Minibinder design against a putative ribonuclease Z from Clostridium

Target sequence: MVLGEERRGIYLSVITDTRPIESIKKFIKDSDLFICEGTYGKDEDIEKAIKNKHMTFREAANLAKEAKVKKMLLTHFTPAMLEPAEYLENAKEVFENTIIGEDRMIFNLNFEEDKNFQQK

Starting binder sequence: LNLSSARAHRFRFEPLTPPTTPPVPLNPKGSRVLITIPPNPDDPSRISGVTVELFLESEDEEDEDEDQ

This is the structural model for those sequences.
């Protein structure tokens, strides 16, 4: 249990296979990296997201914004989505610091320094 | 009908204390995430950071690509 604004260290949260229910916001609050499913990229797929208990990019981004996470990484895309980056703006419009996850992507989280995240 | 069936994992890492955290690497189910703590060559009693590797592989859930 975390109280207030005092934190040290790195917080990492992972959320998959769920609708964006309110309890998630408290669970992920203040995460340095929030890894979240983004099964559907398009807002038009909202009915599929509800039916299959998943999220759209925009819904995940709303969780990130309200929980005040530092960075969101989207993953768990439907196989039908050949180019997830095509829909990235749906998330960035709500939460700017959003990244599309890629297979074998490596993310280094370091303490107390301006992070240099040199990838691939 | 959308109650509390989320797969949710939360981890906290501290720089100075060798914690009694679960052994690494960590694989939260359904997420395809591997979490490791690289060695700190300058100070073995500290952690300098955490490495997260992502694996994008759908589980058995499929989106319906075709018309229902």
């Amino acid at each position: 249990m975390v109280l207030g604004e005092e934190r040290r260290g790195i917080y990492l949260s992972v959320i998959t296979d769920t609708r964006p229910i309110e309890s998630i916001k408290k669970f992920i609050k203040d995460s340095d990296l929030f890894i979240c499913e983004g099964t559907y990229g398009k807002d038009e797929d909202i009915e599929k997201a509800i039916k299959n208990k998943h999220m759209t990019f925009r819904e995940a981004a709303n969780l990130a914004k309200e929980a005040k996470v530092k960075k969101m990484l989207l993953t768990h895309f439907t196989p039908a989505m050949l180019e997830p980056a095509e829909y990235l703006e749906n998330a960035k419009e709500v939460f700017e610091n959003t990244i599309i996850g890629e297979d074998r992507m490596i993310f280094n989280l370091n303490f107390e320094e301006d992070k240099n995240f040199q990838q691939k | 009908l959308n109650l509390s069936s989320a797969r949710a994992h939360r981890f906290r890492f501290e720089p100075l204390t060798p914690p009694t955290t679960p052994p690494v690497p960590l694989n939260p189910k359904g997420s395809r995430v591997l979490i490791t703590i690289p060695p700190n060559p300058d100070d073995p009693s500290r952690i300098s950071g955490v490495t997260v590797e992502l694996f994008l592989e759908s589980e058995d859930e499929e989106d319906e690509d075709e018309d229902q």

The site is built around two exposed stretches of target strand. In the starting complex, binder residues 7 to 13 pair through backbone hydrogen bonds with target Ile10 to Thr16, while binder residues 48 to 56 pair with target Asp103 to Phe111. Nonpolar target side chains, including Leu12, Leu33, Leu73 and Leu109, line the site. All complexes here are computer models, and the binding outcomes drawn from them are predictions, not measurements.

Each mutant is made from the reference, the best design so far, and compared with it. Replaced residues always belong to the binder.

The first mutant has tyrosine in place of Pro15 and methionine in place of both Val50 and Val52. It underperforms in silico. The methionines add packing against target Ile10, Leu33, Phe107 and Leu109, but Tyr15 loses proline's contact with target Phe111. The pose also shifts, suggesting that the longer side chains fit only by displacing the binder.

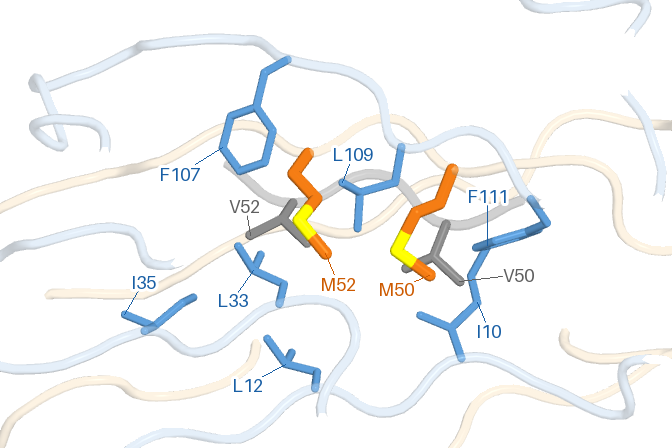
Methionines replacing Val50 and Val52 near target Ile10, Leu33 and Leu109, with old side chains gray, new ones orange and target residues blue. Here and below, any dashes link polar atoms that lie close in one sampled model; a bond that most other predictions lack is treated as absent in the text.

With phenylalanine in place of Ser48, methionine in place of Leu54 and tyrosine in place of Leu56, predicted binding is reduced. Backbone pairing survives, and Met54 trades target Gly101 for Ile35. Tyr56 hydrogen-bonds to the backbone of target Gly101 but gives up most of leucine's packing, including target Thr75 and Phe77, possibly a poor exchange.

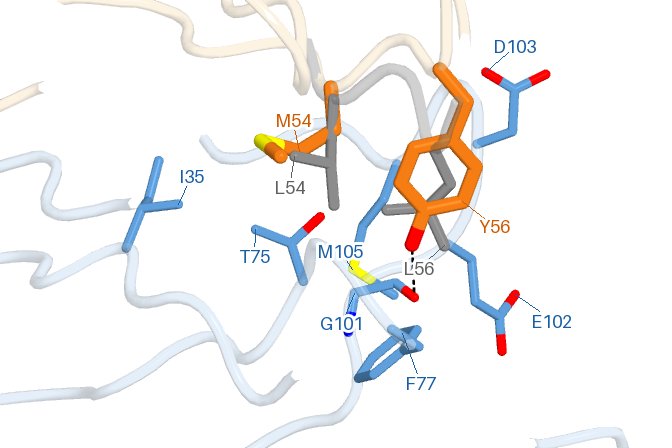
Met54 and Tyr56 near target Ile35, Phe77 and Gly101.

Glutamate in place of Arg7, leucine in place of Phe13, glutamine in place of Leu54 and aspartate in place of Glu64 are together predicted to be severely damaging. No reliable complex emerges. Plausibly, Glu7 repels target Asp17, arginine's salt-bridge partner, and polar Gln54 suits the pocket at target Leu73 poorly.

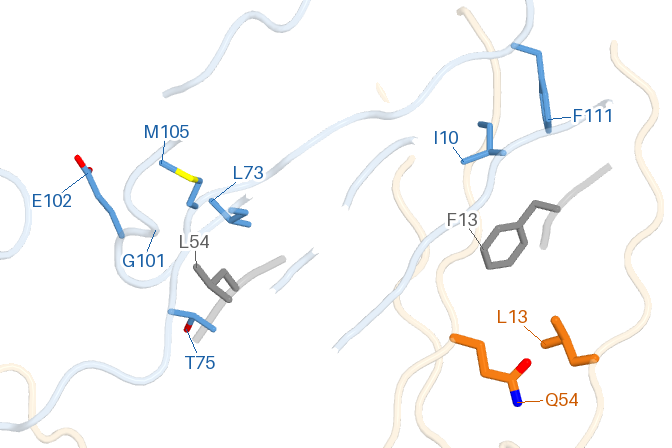
Gln54 and Leu13, laid onto the earlier pose, near target Leu73 and Ile10.

Another mutant carries tryptophan in place of both Arg12 and Val50, and isoleucine in place of Leu54. Predicted binding falls sharply, and the placement is again uncertain. Arg12 normally hydrogen-bonds to target Tyr11, and the two large rings may crowd the paired strands, though no single cause can be identified.

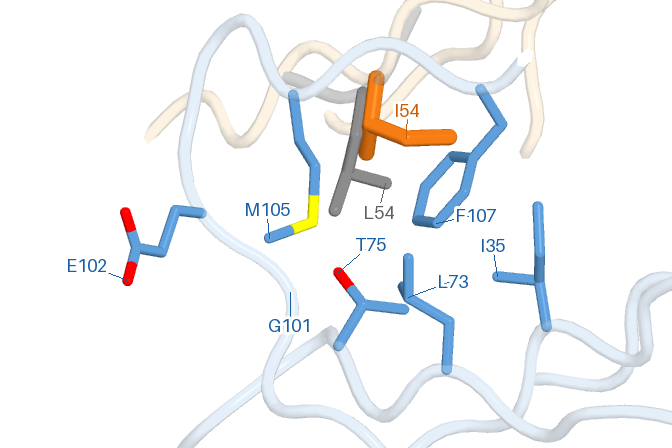
Ile54 near target Ile35, Leu73 and Thr75.

Lysine in place of Arg7, phenylalanine in place of Thr21, valine in place of Pro22 and glutamate in place of Pro23 yield a mutant that outperforms in silico and becomes the reference. Lys7 keeps the backbone bond to target Thr16 and rests against target Asp17 without the salt bridge. The other three make no steady target contact, although removing two prolines may regularize their strand. Binder Val52 gains packing on target Leu33, and binder Glu61 on target Pro79.

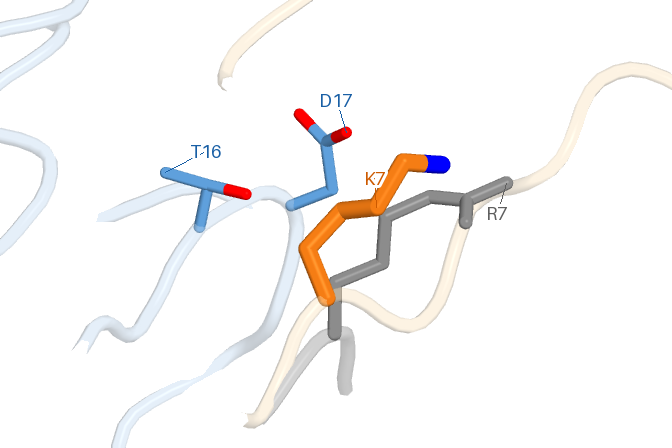
Lys7 beside target Thr16 and Asp17.

Combining methionine in place of Pro15, valine in place of Gly49 and tyrosine in place of Val52 is predicted to be highly damaging. The binder has no dependable pose. Val52 sits against target Leu33, where a large ring with a hydroxyl could be hard to bury.

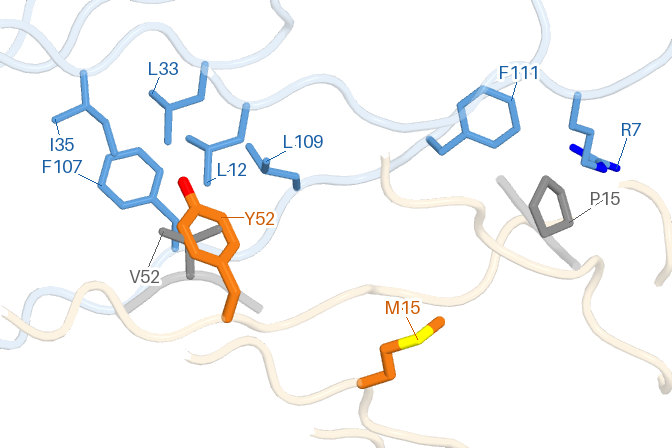
Tyr52 and Met15 near target Leu33, Phe107 and Phe111.

Glutamate in place of Ser5, leucine in place of His9, arginine in place of Pro15 and isoleucine in place of Val24 are predicted to be tolerated, and the reference stands. Arg15 still covers target Phe111 and adds a salt bridge to target Glu113. Perhaps offsetting this, positions 9 and 24 pack less on target Val14, and binder Ser48 loses its backbone bond.

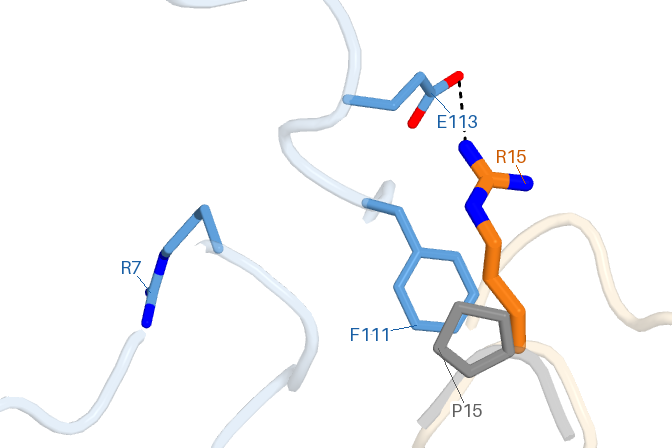
Arg15 near target Phe111 and Glu113.

With glutamate in place of Arg10, leucine in place of Phe11, phenylalanine in place of Val52 and tyrosine in place of Leu56, the binder underperforms badly in silico. Glu10 loses arginine's hydrogen bonds to the backbone of target Phe27 and Lys29, probably because a carboxylate cannot donate to carbonyls. Phe52 reaches more nonpolar target residues than valine, and Tyr56 reaches target Phe77, but these gains do not rescue the mutant.

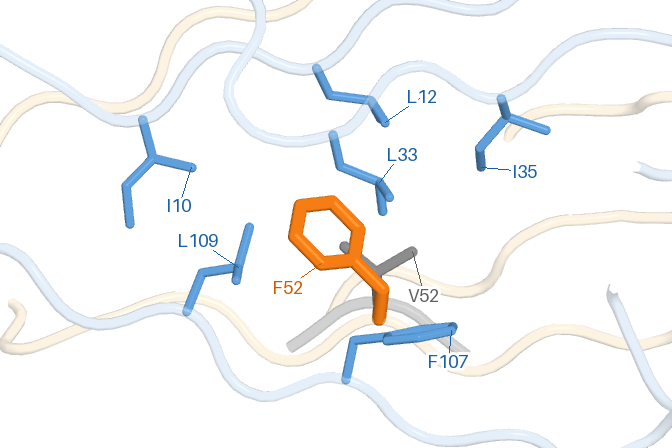
Phe52 among target Leu12, Leu33, Phe107 and Leu109.

Asparagine in place of Gly49 and glycine in place of Leu54 greatly reduce predicted binding. Asn49 picks up target Asn110, while binder Ser48 loses its backbone bond. Gly54 keeps its backbone bonds but no longer packs on target Leu73 and Gly101, so an emptied pocket is a likely cause.

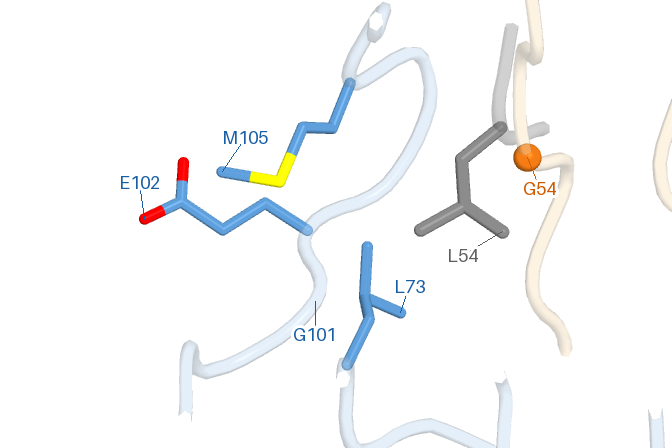
Gly54 near target Leu73, Gly101 and Met105.

Threonine in place of Leu16 and serine in place of Thr20 are predicted to be advantageous, and both enter the reference. Neither position steadily touches the target before or after, and binder Glu61 loses target Pro79, so the contacts do not explain the gain.

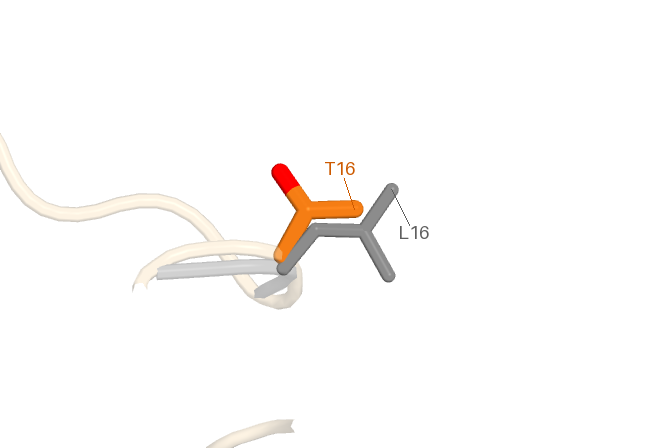
Thr16 replacing leucine, with no target residue close enough to draw.

Next come methionine in place of Phe13, serine in place of Thr51, tyrosine in place of Val52 and phenylalanine in place of Glu53. Predicted binding is much reduced, with no trustworthy pose. In the reference, Phe13 packs on target Ile10 and Leu12, Thr51 bonds to target Asn108, and Glu53 lies on target Ile106. Tyr52 has accompanied this result before, though never alone.

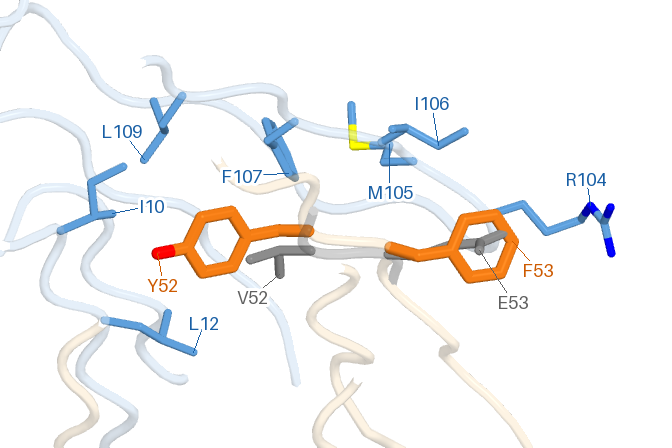
Tyr52 and Phe53 near target Ile106, Phe107 and Leu109.

Aspartate in place of Ser5, glutamine in place of Arg46 and serine in place of Asp65 leave predicted binding essentially unchanged and are not kept. Position 5 only grazes the target around Asp17, and the other two make no steady contact.

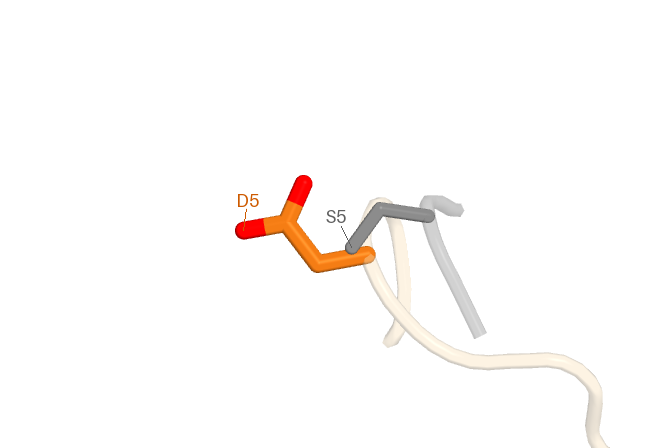
Asp5 replacing serine, with no target residue nearby.

A mutant with alanine in place of Leu3, isoleucine in place of Phe11, histidine in place of Arg12 and leucine in place of Glu62 underperforms in silico. Ala3 no longer reaches target Phe27, Ile11 stops packing on target Leu12, and His12 loses the hydrogen bond to target Tyr11. Any of these could contribute. Position 62 moves from target Pro79 to His76.

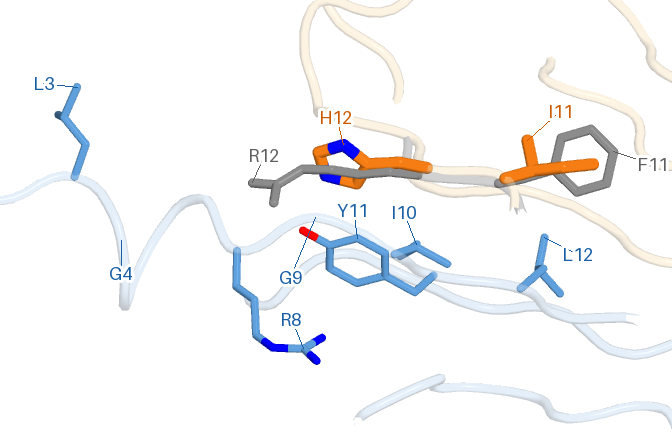
His12 and Ile11 near target Gly9, Tyr11 and Leu12.

Aspartate in place of Ser5, serine in place of Thr17 and aspartate in place of Ser45 are predicted to be tolerated, without displacing the reference. All three lie at or beyond the interface's edge. A salt bridge appears between binder Asp67 and target Lys51, to no evident benefit.

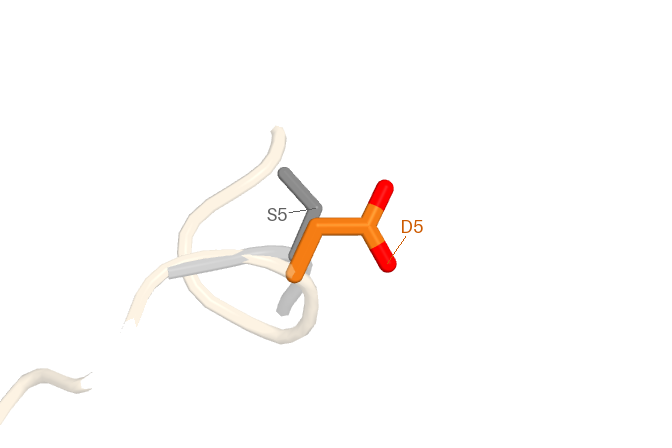
Asp5 in place of serine, with no target residue in view.

With aspartate in place of Ser5, proline in place of Leu34 and isoleucine in place of Thr36, predicted binding is improved, and this mutant becomes the reference. None of the three steadily contacts the target. Since Asp5 also appears in two neutral mutants, the gain may come from positions 34 and 36, perhaps through the binder's own fold.

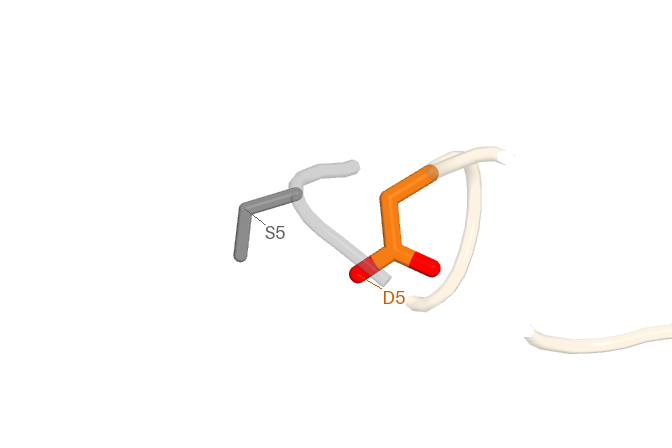
Asp5, with the old binder laid onto the new pose and no target residue nearby.

Serine in place of Thr17 and lysine in place of Glu66 make little difference to predicted binding and are dropped. Neither holds a target contact. Packing is mostly redistributed: binder Val50 gains target Ile10 and loses Leu109, while binder Phe13 loses target Ile10.

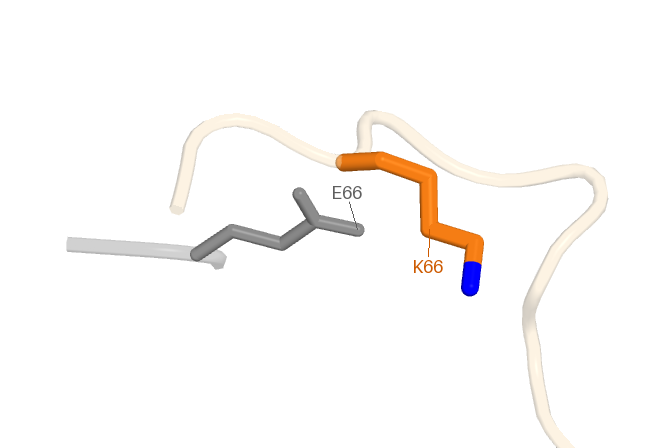
Lys66, with the old binder laid onto the new pose and no target residue nearby.

Methionine in place of Phe11, aspartate in place of Glu14, arginine in place of Pro15 and isoleucine in place of Val52 are jointly predicted to be damaging. Met11 and Arg15 keep their predecessors' contacts, Asp14 remains marginal, and Ile52 adds target Leu12 and Leu109. The contacts leave the loss unexplained, although every larger residue tried at position 52 occurs in a mutant that underperforms.

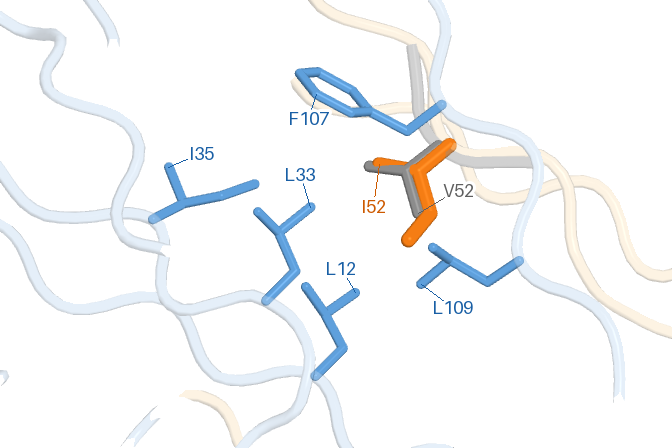
Ile52 among target Leu12, Leu33 and Leu109.

Serine in place of Pro28, glycine in place of Ile37 and lysine in place of Glu66 are predicted to be tolerated, and the reference is retained. None has a steady target partner. Packing around target Ile10 rearranges again, and binder Glu53 leaves target Ile106.

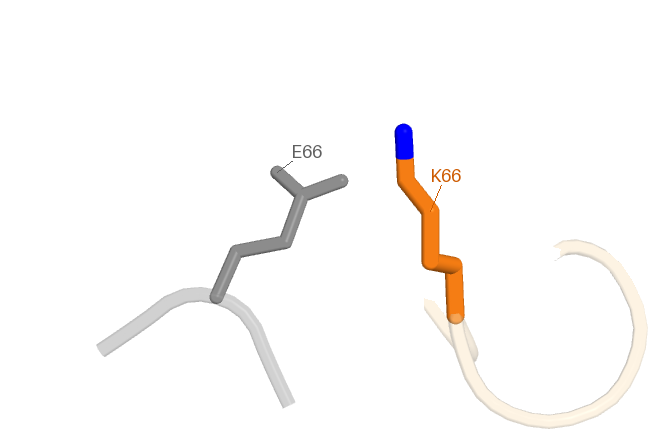
Lys66 replacing glutamate, with the old binder laid onto the new pose and no target residue drawn.

The best design is this reference: LNLSDAKAHRFRFEPTTPPSFVEVPLNPKGSRVPIIIPPNPDDPSRISGVTVELFLESEDEEDEDEDQ

It carries Asp5, Lys7, Thr16, Ser20, Phe21, Val22, Glu23, Pro34 and Ile36. It far outperforms the starting binder in silico, with a confidently modeled interface, yet of these replacements only Lys7 steadily touches the target.

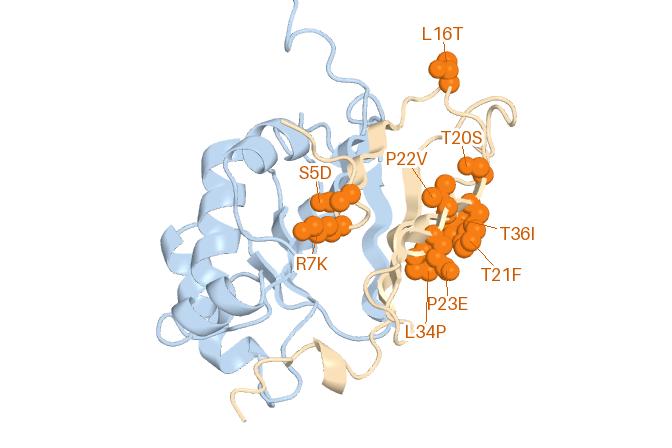
The final complex, with the target pale blue, the binder pale orange and side chains that differ from the start as orange spheres.

For this target, the predictions favor two paired binder strands that keep their original side chains, although grouped replacements leave individual contributions uncertain. One strand offers aromatic Phe11 and Phe13 to target Leu12 and Ile10, with Arg10 bonding to the backbone of target Phe27 and Arg12 to target Tyr11. Just before it, lysine or arginine at position 7 faces target Asp17. The other strand needs compact valines at 50 and 52 against target Leu109 and Leu33, and leucine at 54 against target Leu73, followed by Leu56 on the target loop at Glu102 and Asp103.

The predictions disfavor extra bulk at 50 and 52, even when it adds contacts, as well as acids at 7 and 10 and substitutes for Gly49, Leu54 or Leu56. They favor preserving this core and varying the binder positions around it.